The Radical SAM core domain of mitochondrial lipoyl synthase from Zygosaccharomyces rouxii poses a mixed chemical problem. A strand, a helix bearing both charged and nonpolar groups, and a cysteine-rich loop lie side by side, and a binder must compensate for the water it strips from each.

Target sequence: GNDKSKATATIMLLGDTCTRGCRFCSVKTNRKPGAPDPMEPENTAEAISRWGLGYVVLTTVDRDDLIDGGSHHLAETVRKIKQKAPNTLVETLAGDFRGDFQAVDVMAQSGLDVYAHNLETVESLTPHVRDRRATYRQSLNVLKRAKQTVPTLVTKTSLMLGLGETHEEVIQTLRDLREIKCDVVTFGQYMRPTKRHMKVVEYVTPEKFEFWKEQALEMGFL

Starting minibinder, 92 residues: MRLLREEREGNVTERVFEDEDGEVFVIIIRRPSEGLVIIEIIVPATFDFRKKLDLEDELVEMYPDYEPIEYVLRNFWYGGELYYELEVYLRR

The predicted pose of the binder on its target:
Amino acid sequence: GNDKSKATATIMLLGDTCTRGCRFCSVKTNRKPGAPDPMEPENTAEAISRWGLGYVVLTTVDRDDLIDGGSHHLAETVRKIKQKAPNTLVETLAGDFRGDFQAVDVMAQSGLDVYAHNLETVESLTPHVRDRRATYRQSLNVLKRAKQTVPTLVTKTSLMLGLGETHEEVIQTLRDLREIKCDVVTFGQYMRPTKRHMKVVEYVTPEKFEFWKEQALEMGFL
Amino acid sequence: MRLLREEREGNVTERVFEDEDGEVFVIIIRRPSEGLVIIEIIVPATFDFRKKLDLEDELVEMYPDYEPIEYVLRNFWYGGELYYELEVYLRR
Repeated sequence: GNDKSKATATIMLLGDTCTRGCRFCSVKTNRKPGAPDPMEPENTAEAISRWGLGYVVLTTVDRDDLIDGGSHHLAETVRKIKQKAPNTLVETLAGDFRGDFQAVDVMAQSGLDVYAHNLETVESLTPHVRDRRATYRQSLNVLKRAKQTVPTLVTKTSLMLGLGETHEEVIQTLRDLREIKCDVVTFGQYMRPTKRHMKVVEYVTPEKFEFWKEQALEMGFL
Repeated sequence: MRLLREEREGNVTERVFEDEDGEVFVIIIRRPSEGLVIIEIIVPATFDFRKKLDLEDELVEMYPDYEPIEYVLRNFWYGGELYYELEVYLRR
């Protein structure tokens, strides 16, 4: 059957606060995420095994409240998935761990198949698009470190187009990514999350996306 | 299990249940377009996770003309308690 080859899974680990739960409303609330659930790695692996999927993406919010950024919890989750579903390829999509290379190393050495961290945009636009602590160079350094630690690891990033970046700026970004041996880059259309975020400068045509795909392939991306 | 509350608004139906152990959980069915059904299950982390997966399977079987195309698993904190949310996107 072809059905499972089309199905995807998105797993968000380490939780966040939720507005939906307001229906059970209690006057007493803890507005900060609690400690990681020690059963989450096992529960996640069980779900993935039962679903029988060949590829899964584990993601998380930034957990600056945790000393290790959640890296050990995520790594344990990867290990549990590999135990219960050894044929499932695992990608992790995580933040920059505040540049903590020990956290990056823990993740890179977990047995995961793809280490993903999104650069999002070109260097000049990064201060306007991303949190001030999430710099362009820090994101590159995280991807670089993961590859240095496990040279066979696939590293992956994503770029959002339509923010006003120039052609030359995108080319330079792709060069920077190849210099650090990043293997995969994907391109998406920037969509404004809220009125406080940058406006969409361009709705990029399918032809322009194909152009960037071809450029990336010529530069050695997979 | 017994139904405690049901609310319908447009293409969304929310049902709140109590299981035999007294644990409360929520099932939400969304129909944002023809041919798409989204099943959401929200349970406390203390709820038996295997039962959560069994419930998901049962709900999917109620839509035999549909096929799963996406699964989402997450957790979240609310009121000092941890909850798991499972989502299944079904398309025909």

All structures and binding effects here are computed, not measured, and may be mistaken. Each candidate carries replacements chosen by a script and is compared with the parent, the best design so far. Its replacements are kept only if it becomes the parent.

## Candidate 1: Asn75 and Glu85

S33R and E61R alter positions without steady target contact. N75T replaces a strand asparagine hydrogen-bonded to target Gly15 and Glu40, and E85I removes a salt bridge to target Arg20.

The candidate is predicted to bind better and becomes the parent. Thr75 keeps the bond to the target's Gly15 backbone, and Ile85 rests against Arg20. Both are β-branched, which may steady their strands, but none of the four replacements can be credited separately.

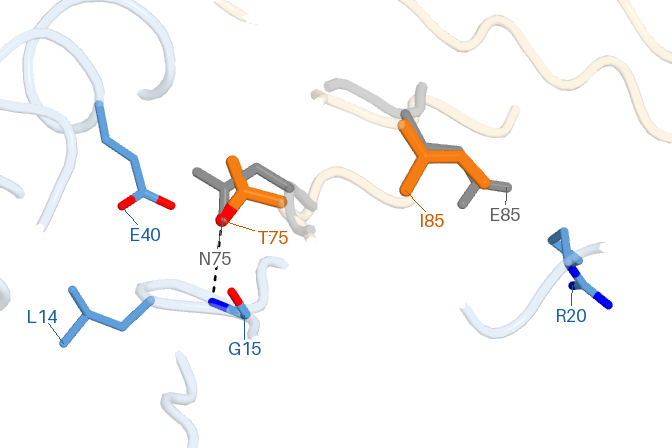
N75T and E85I, with old side chains gray, new ones orange, and target Leu14, Gly15, Arg20 and Glu40 blue. In every panel, a dashed line is a polar contact in that particular model; a bond that most other predictions lack is treated as absent in the text.

## Candidate 2: Arg5, Arg74 and Phe76

R5H removes a positive charge near target Arg23. R74K changes a strand residue touching target Met12 and Thr19, and F76T removes a ring lying against target Thr17 and Cys18.

Predicted affinity is about the same, so the parent stays. His5 hydrogen-bonds to target Arg23, Lys74 still meets Met12, and Thr76 bonds to the Asp16 backbone. New polar contacts may offset lost packing.

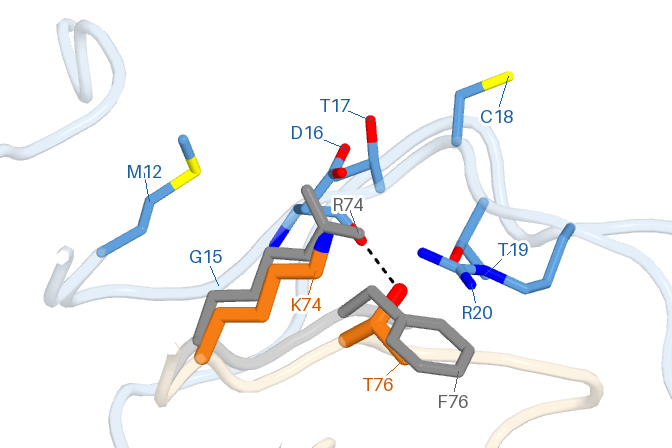
F76T and R74K beside target Met12, Asp16, Cys18 and Arg20.

## Candidate 3: Glu23 and Lys52

E23I, in a strand, and K52F, in the helix, make two charged positions nonpolar. Neither old residue has a steady target partner.

The pair is expected to enhance affinity, and this candidate becomes the parent. The new residues also lack steady partners, so the contacts do not explain the gain.

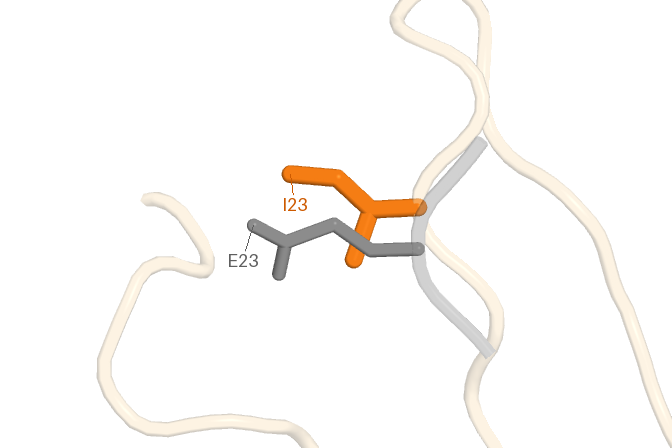
E23I, with no target residue near enough to draw.

## Candidate 4: Glu56, Tyr78 and Ile85

E56S shortens a helix residue that pairs with target Lys4 and hydrogen-bonds to target Trp51. Y78D and the reversion I85E change strand residues with no steady contact in the parent.

This candidate is expected to be a stronger binder and takes over as parent. Asp78 lies against target Cys18 and Cys22, while Ser56 and Glu85 make no lasting contact. Binder Asp57 gains a salt bridge to target Arg50, and the backbones of binder Tyr66 and Trp77 bond to target Asn2 and Asp16. The benefit may be spread across these adjustments.

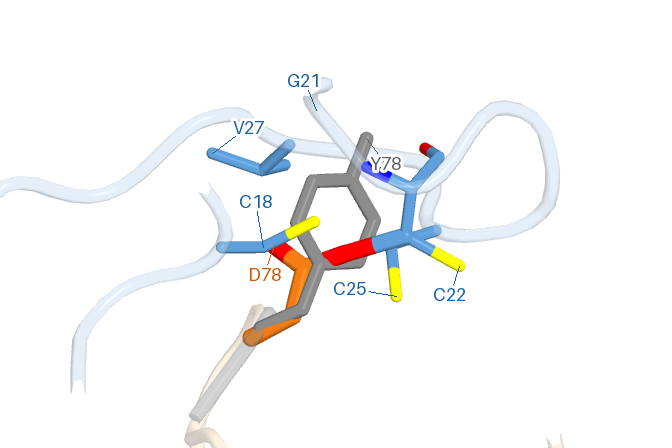
Y78D near target Cys18, Cys22 and Cys25, with the old binder laid onto the new pose.

## Candidate 5: Phe49 and Asp54

F49M and D54M lie in the binder's helix, where Phe49 touches target Asn43 and Asp54 pairs with target Arg50.

Together they are expected to reduce affinity. Met49 still meets target Asn43, but Met54 only grazes Arg50. The lost salt bridge is a plausible cause, though the missing ring may also matter.

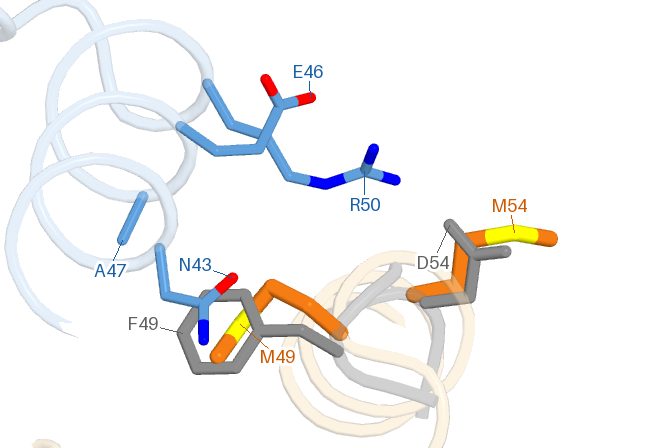
F49M and D54M opposite target Asn43, Glu46, Ala47 and Arg50.

## Candidate 6: Four strand positions

E14K reverses a charge paired with target Arg23, and V72S changes a residue skimming target Thr10. F76R removes a ring from target Cys18, and Y84V removes hydrogen bonds to target Asp37 and Asn43.

The result is predicted to bind worse. Arg76 pairs with target Asp16, but Lys14 and Val84 find no partner, and salt bridges to target Arg20 disappear. The new ion pair apparently cannot repay these losses.

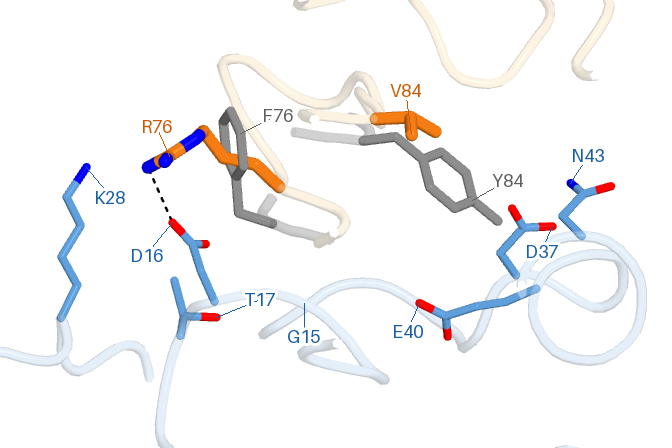
F76R and Y84V with target Asp16, Asp37 and Asn43.

## Candidate 7: Glu14, Asp57, Ile69 and Trp77

E14V and D57Y remove salt bridges to target Arg23 and Arg50. I69N changes a residue backbone-paired with target Thr8, and W77S removes an indole lying over target Gly15, Pro33 and Gly34.

A weaker binder is expected. The pose shifts: Asn69 keeps its pairing, Ser77 bonds to the target's Lys32 backbone, and Val14 and Tyr57 make little or no contact. Lost charge pairing and the displacement may both contribute.

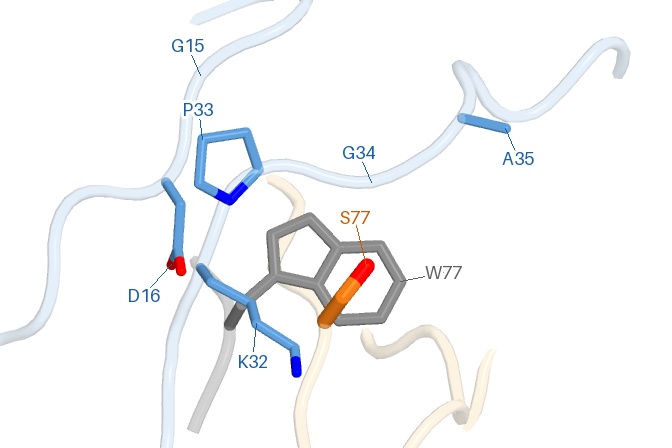
W77S beside target Gly15, Lys32, Pro33 and Gly34.

## Candidate 8: Glu14, Arg30 and Leu73

E14P removes the salt bridge to target Arg23, and R30K retains a positive charge at a position near target Arg20. L73F enlarges a strand leucine nestled against target Ile11 and Trp51.

This combination is predicted to bind far worse. Phe73 keeps the backbone bonds to target Thr10 and Met12 and touches Ile11, but loses Trp51. The rigid ring may fit poorly, and proline may also disturb its own strand.

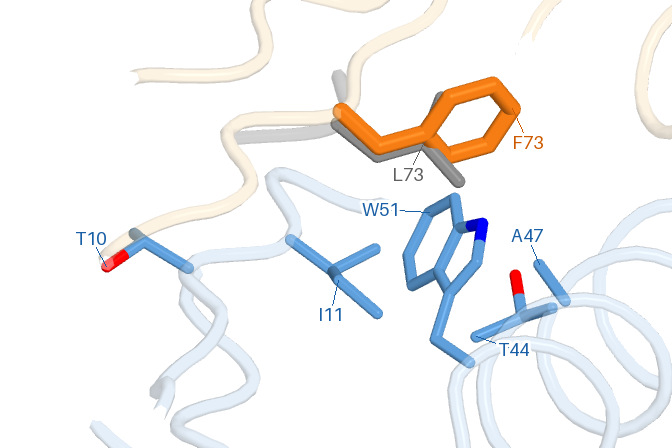
L73F among target Ile11, Thr44, Ala47 and Trp51.

## Candidate 9: Arg30, Leu53, Leu82 and Glu87

L53V shortens a helix residue lying across target Glu46, Ala47 and Arg50. L82F enlarges one touching target Asp37. R30K and E87D change, respectively, a neighbour and a salt-bridge partner of target Arg20.

They are expected to reduce affinity sharply. Val53 touches target Ala47, Arg50 and Trp51, Phe82 adds contact with Gly15, and Asp87 scarcely reaches Arg20. Binder Asp57 loses its salt bridge, suggesting that valine changes how the helices meet.

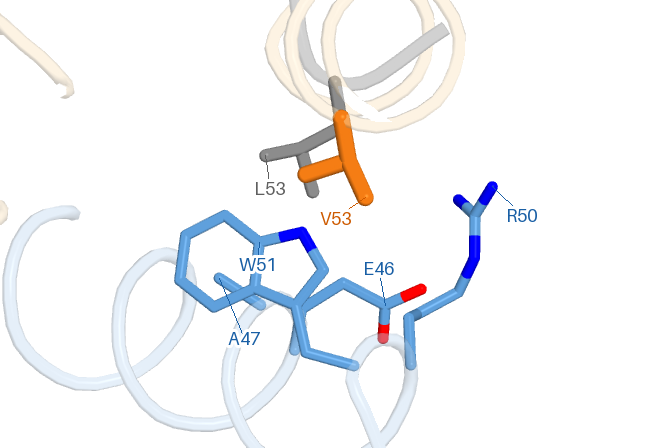
L53V facing target Glu46, Ala47, Arg50 and Trp51.

## Candidate 10: Leu53, Tyr66 and Gly79

L53E puts a charge into that same helix contact. In the loops, Y66T changes a residue whose backbone bonds to target Asn2, and G79A one that brushes target Thr29.

The candidate is expected to be a much weaker binder. Glu53 pairs with target Arg50 but sits near target Glu46, while Thr66 and Ala79 make little or no contact. Repulsion and the cost of dehydrating a carboxylate probably outweigh the salt bridge.

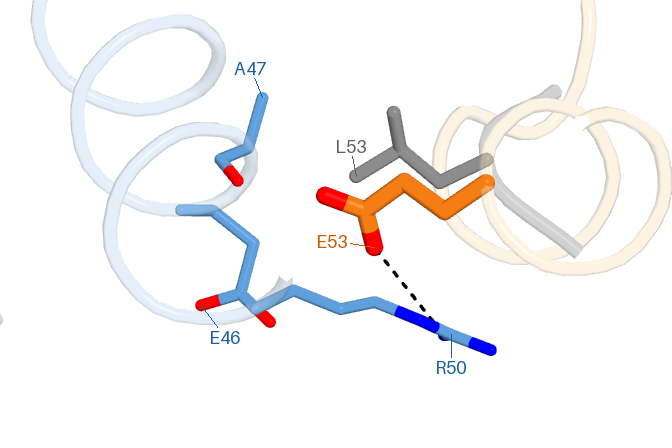
L53E against target Glu46, Ala47 and Arg50.

## Candidate 11: Arg31, Val37, Glu40 and Asp78

R31E and V37I alter positions without steady target contact. E40D shortens a salt-bridge partner of target Arg20, and D78Y restores tyrosine where aspartate touches target Cys18 and Cys22.

Predicted binding is essentially unchanged. None of the new residues holds a steady contact, which suggests that neither the binder's Glu40 salt bridge nor its Asp78 contacts are essential.

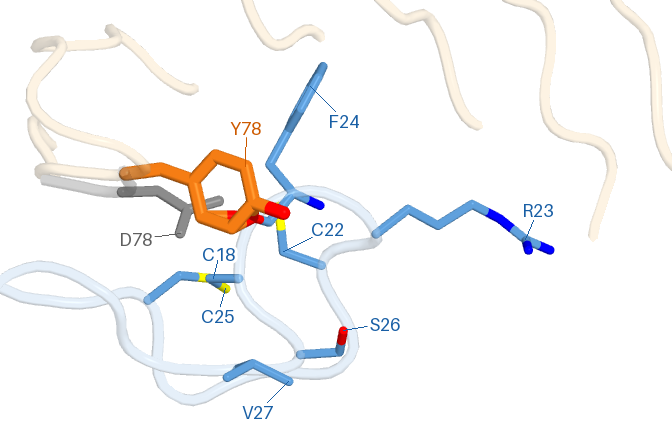
D78Y by target Cys18, Cys22, Phe24 and Cys25.

## Candidate 12: Arg30, Glu67, Asp78 and Tyr84

R30E reverses the charge near target Arg20, and E67Y changes a residue skimming the target's first residues. D78F replaces the aspartate by target Cys18 and Cys22, and Y84R the tyrosine bonded to target Asp37 and Asn43.

The set is predicted to bind worse. Phe78 touches target Cys25 and Val27, while Glu30 and Tyr67 offer little. Arg84 pairs with target Asp37 but loses Asn43. As in candidate 6, losing binder Tyr84 is a possible cause.

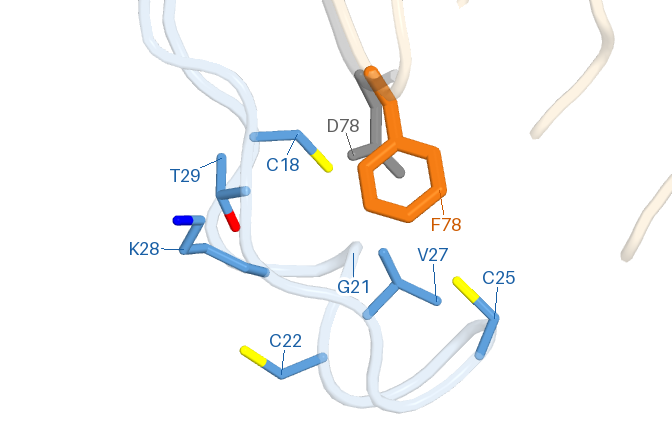
D78F with target Cys18, Cys22, Cys25 and Val27.

## Candidate 13: Binder Arg50 and Leu73

R50E reverses a helix charge paired with target Glu46. L73H puts a polar ring where leucine meets target Ile11 and Trp51.

A much weaker binder is predicted. Glu50 now faces a like charge, and His73 retains backbone pairing and contact with target Ile11 but loses Trp51. Repulsion and poorer nonpolar packing could each be responsible.

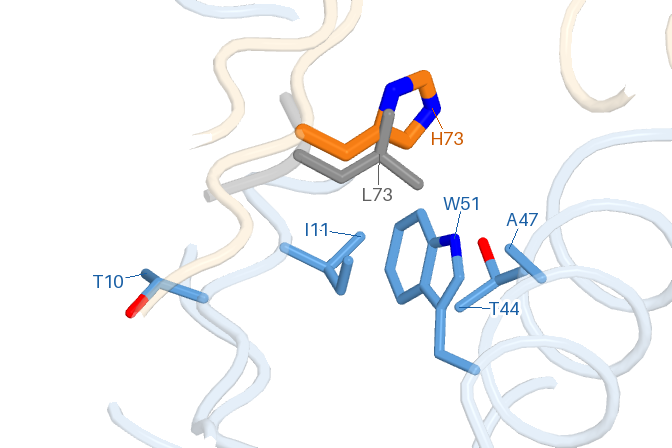
L73H amid target Ile11, Thr44, Ala47 and Trp51.

## Candidate 14: Glu67 and Trp77

E67R reverses a charge grazing the target's first residues. W77N removes the indole from target Gly15, Pro33 and Gly34.

Little change in affinity is expected. Both new residues make only glancing contact, and salt bridges to target Arg20 vanish. Fresh contacts with target Asn2 and Lys4 may compensate. Loss of the indole alone therefore seems unlikely to explain candidate 7.

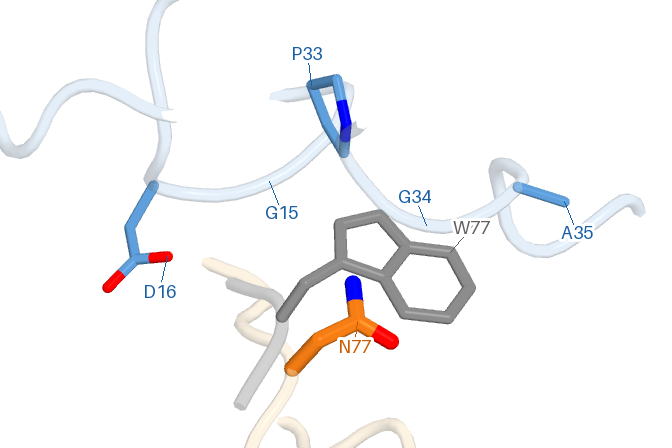
W77N near target Gly15, Asp16, Pro33 and Gly34.

## Candidate 15: Leu73 and Thr75

L73K introduces a charge where leucine touches target Ile11 and Trp51. T75V removes the hydroxyl from a residue hydrogen-bonded to target Gly15 and Glu40.

These replacements are expected to reduce affinity greatly. The pose moves and both positions lose their backbone pairing, leaving Lys73 by target Trp51 and Leu53, and Val75 on target Ala47. The cost of burying lysine may push the strand out of place.

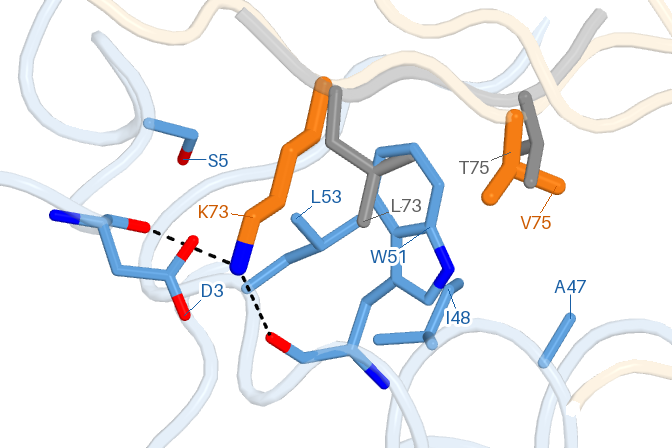
L73K and T75V with target Ala47, Trp51 and Leu53, the old binder superimposed on the new pose.

## Candidate 16: Phe25, Arg30, Asp65 and Val72

F25V and D65E change residues without steady partners. R30E reverses the charge near target Arg20, and V72I enlarges a residue just reaching target Thr10.

The candidate is predicted to bind about as well as the parent. Ile72 and Val25 merely brush target Thr10 and Phe24, and the new glutamates find no partner. These positions appear peripheral.

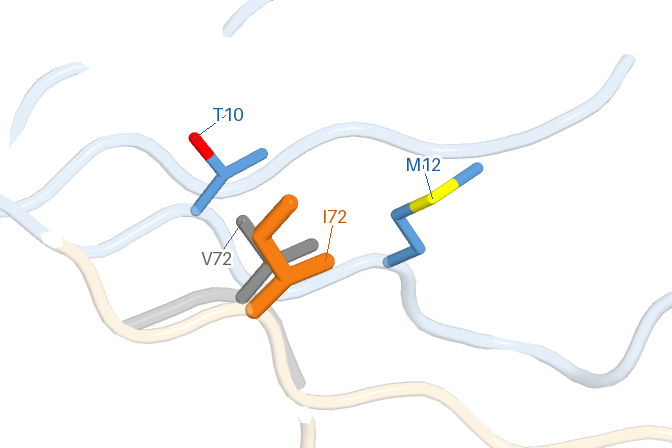
V72I alongside target Thr10 and Met12.

## Candidate 17: Tyr71 and Thr75

Y71F removes the hydroxyl from a ring set against target Ala7, Ala9, Trp51 and Leu53. T75Q lengthens the residue bonded to target Gly15 and Glu40.

No appreciable change in binding is predicted. Phe71 preserves the ring contacts and backbone pairing, so the hydroxyl seems dispensable. Gln75 hydrogen-bonds to target Asp37 as binder Tyr84 lets go of it, perhaps offsetting the bonds lost with threonine.

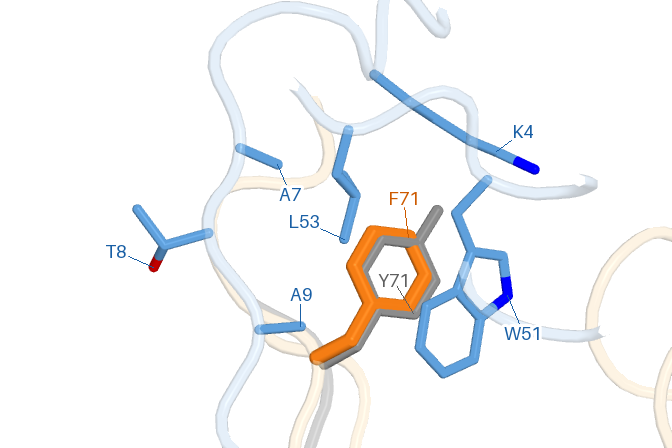
Y71F surrounded by target Lys4, Ala7, Ala9, Trp51 and Leu53.

## Candidate 18: Binder Glu40 and Leu73

E40Q neutralizes a salt-bridge partner of target Arg20, and L73F again replaces the leucine against target Ile11 and Trp51.

The pair is predicted to bind far worse. Gln40 has no steady contact, and Phe73 again loses target Trp51. Since candidates 11 and 14 tolerate losing the same salt bridge, phenylalanine is the likelier cause.

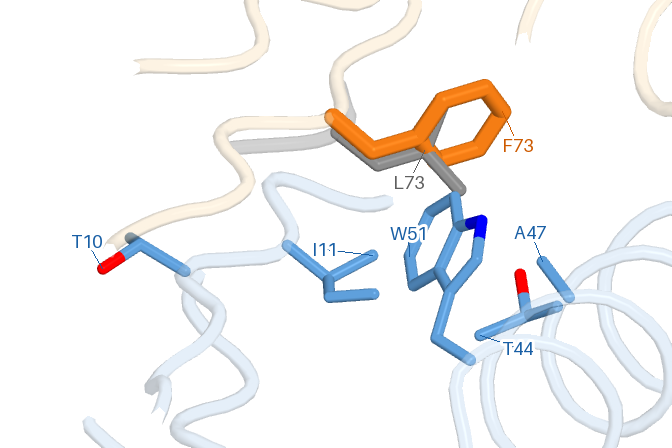
L73F next to target Thr10, Ile11, Ala47 and Trp51.

## What the target favors

Candidate 4 is the best design overall and is predicted to bind far better than the start, with a confidently modelled interface. It carries E23I, S33R, K52F, E56S, E61R, N75T and Y78D.

Final sequence: MRLLREEREGNVTERVFEDEDGIVFVIIIRRPREGLVIIEIIVPATFDFRKFLDLSDELVRMYPDYEPIEYVLRTFWDGGELYYELEVYLRR

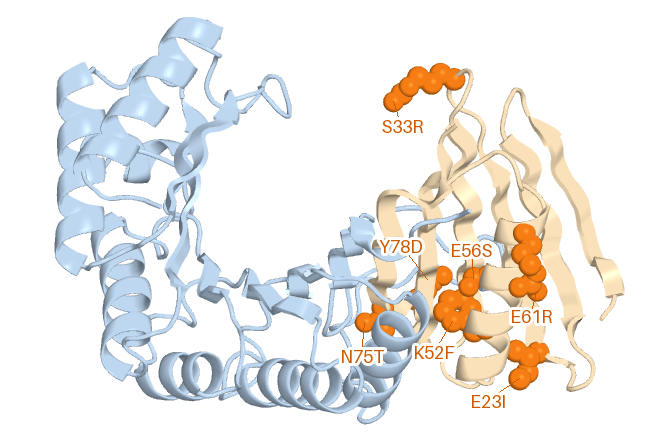
The final complex, with the target pale blue, the binder pale orange, and side chains differing from the start as orange spheres.

The predictions favor a binder strand, from position 69 to 77, that pairs its backbone with the target from Thr8 to Cys18. Along it they favor an aromatic ring at 71, a neutral hydrogen-bonding residue at 75, and above all leucine at 73, against target Ile11 and Trp51. Every candidate with a ring or a charge at 73 is predicted to bind far worse.

On the binder's helix, they favor leucine at 53 over a shorter or acidic residue, flanked by complementary charges: arginine at 50 for target Glu46, and aspartates at 54 and 57 for target Arg50. Binder Tyr84, reaching target Asn43, also appears worth keeping. All these preferences are inferred from replacements made in groups.

Binder side chains at 77 and 78 and the salt bridges to target Arg20 seem more negotiable. The changes to avoid are those that reshape or charge the two leucine positions, break the charge pairs between the helices, or displace the paired strand.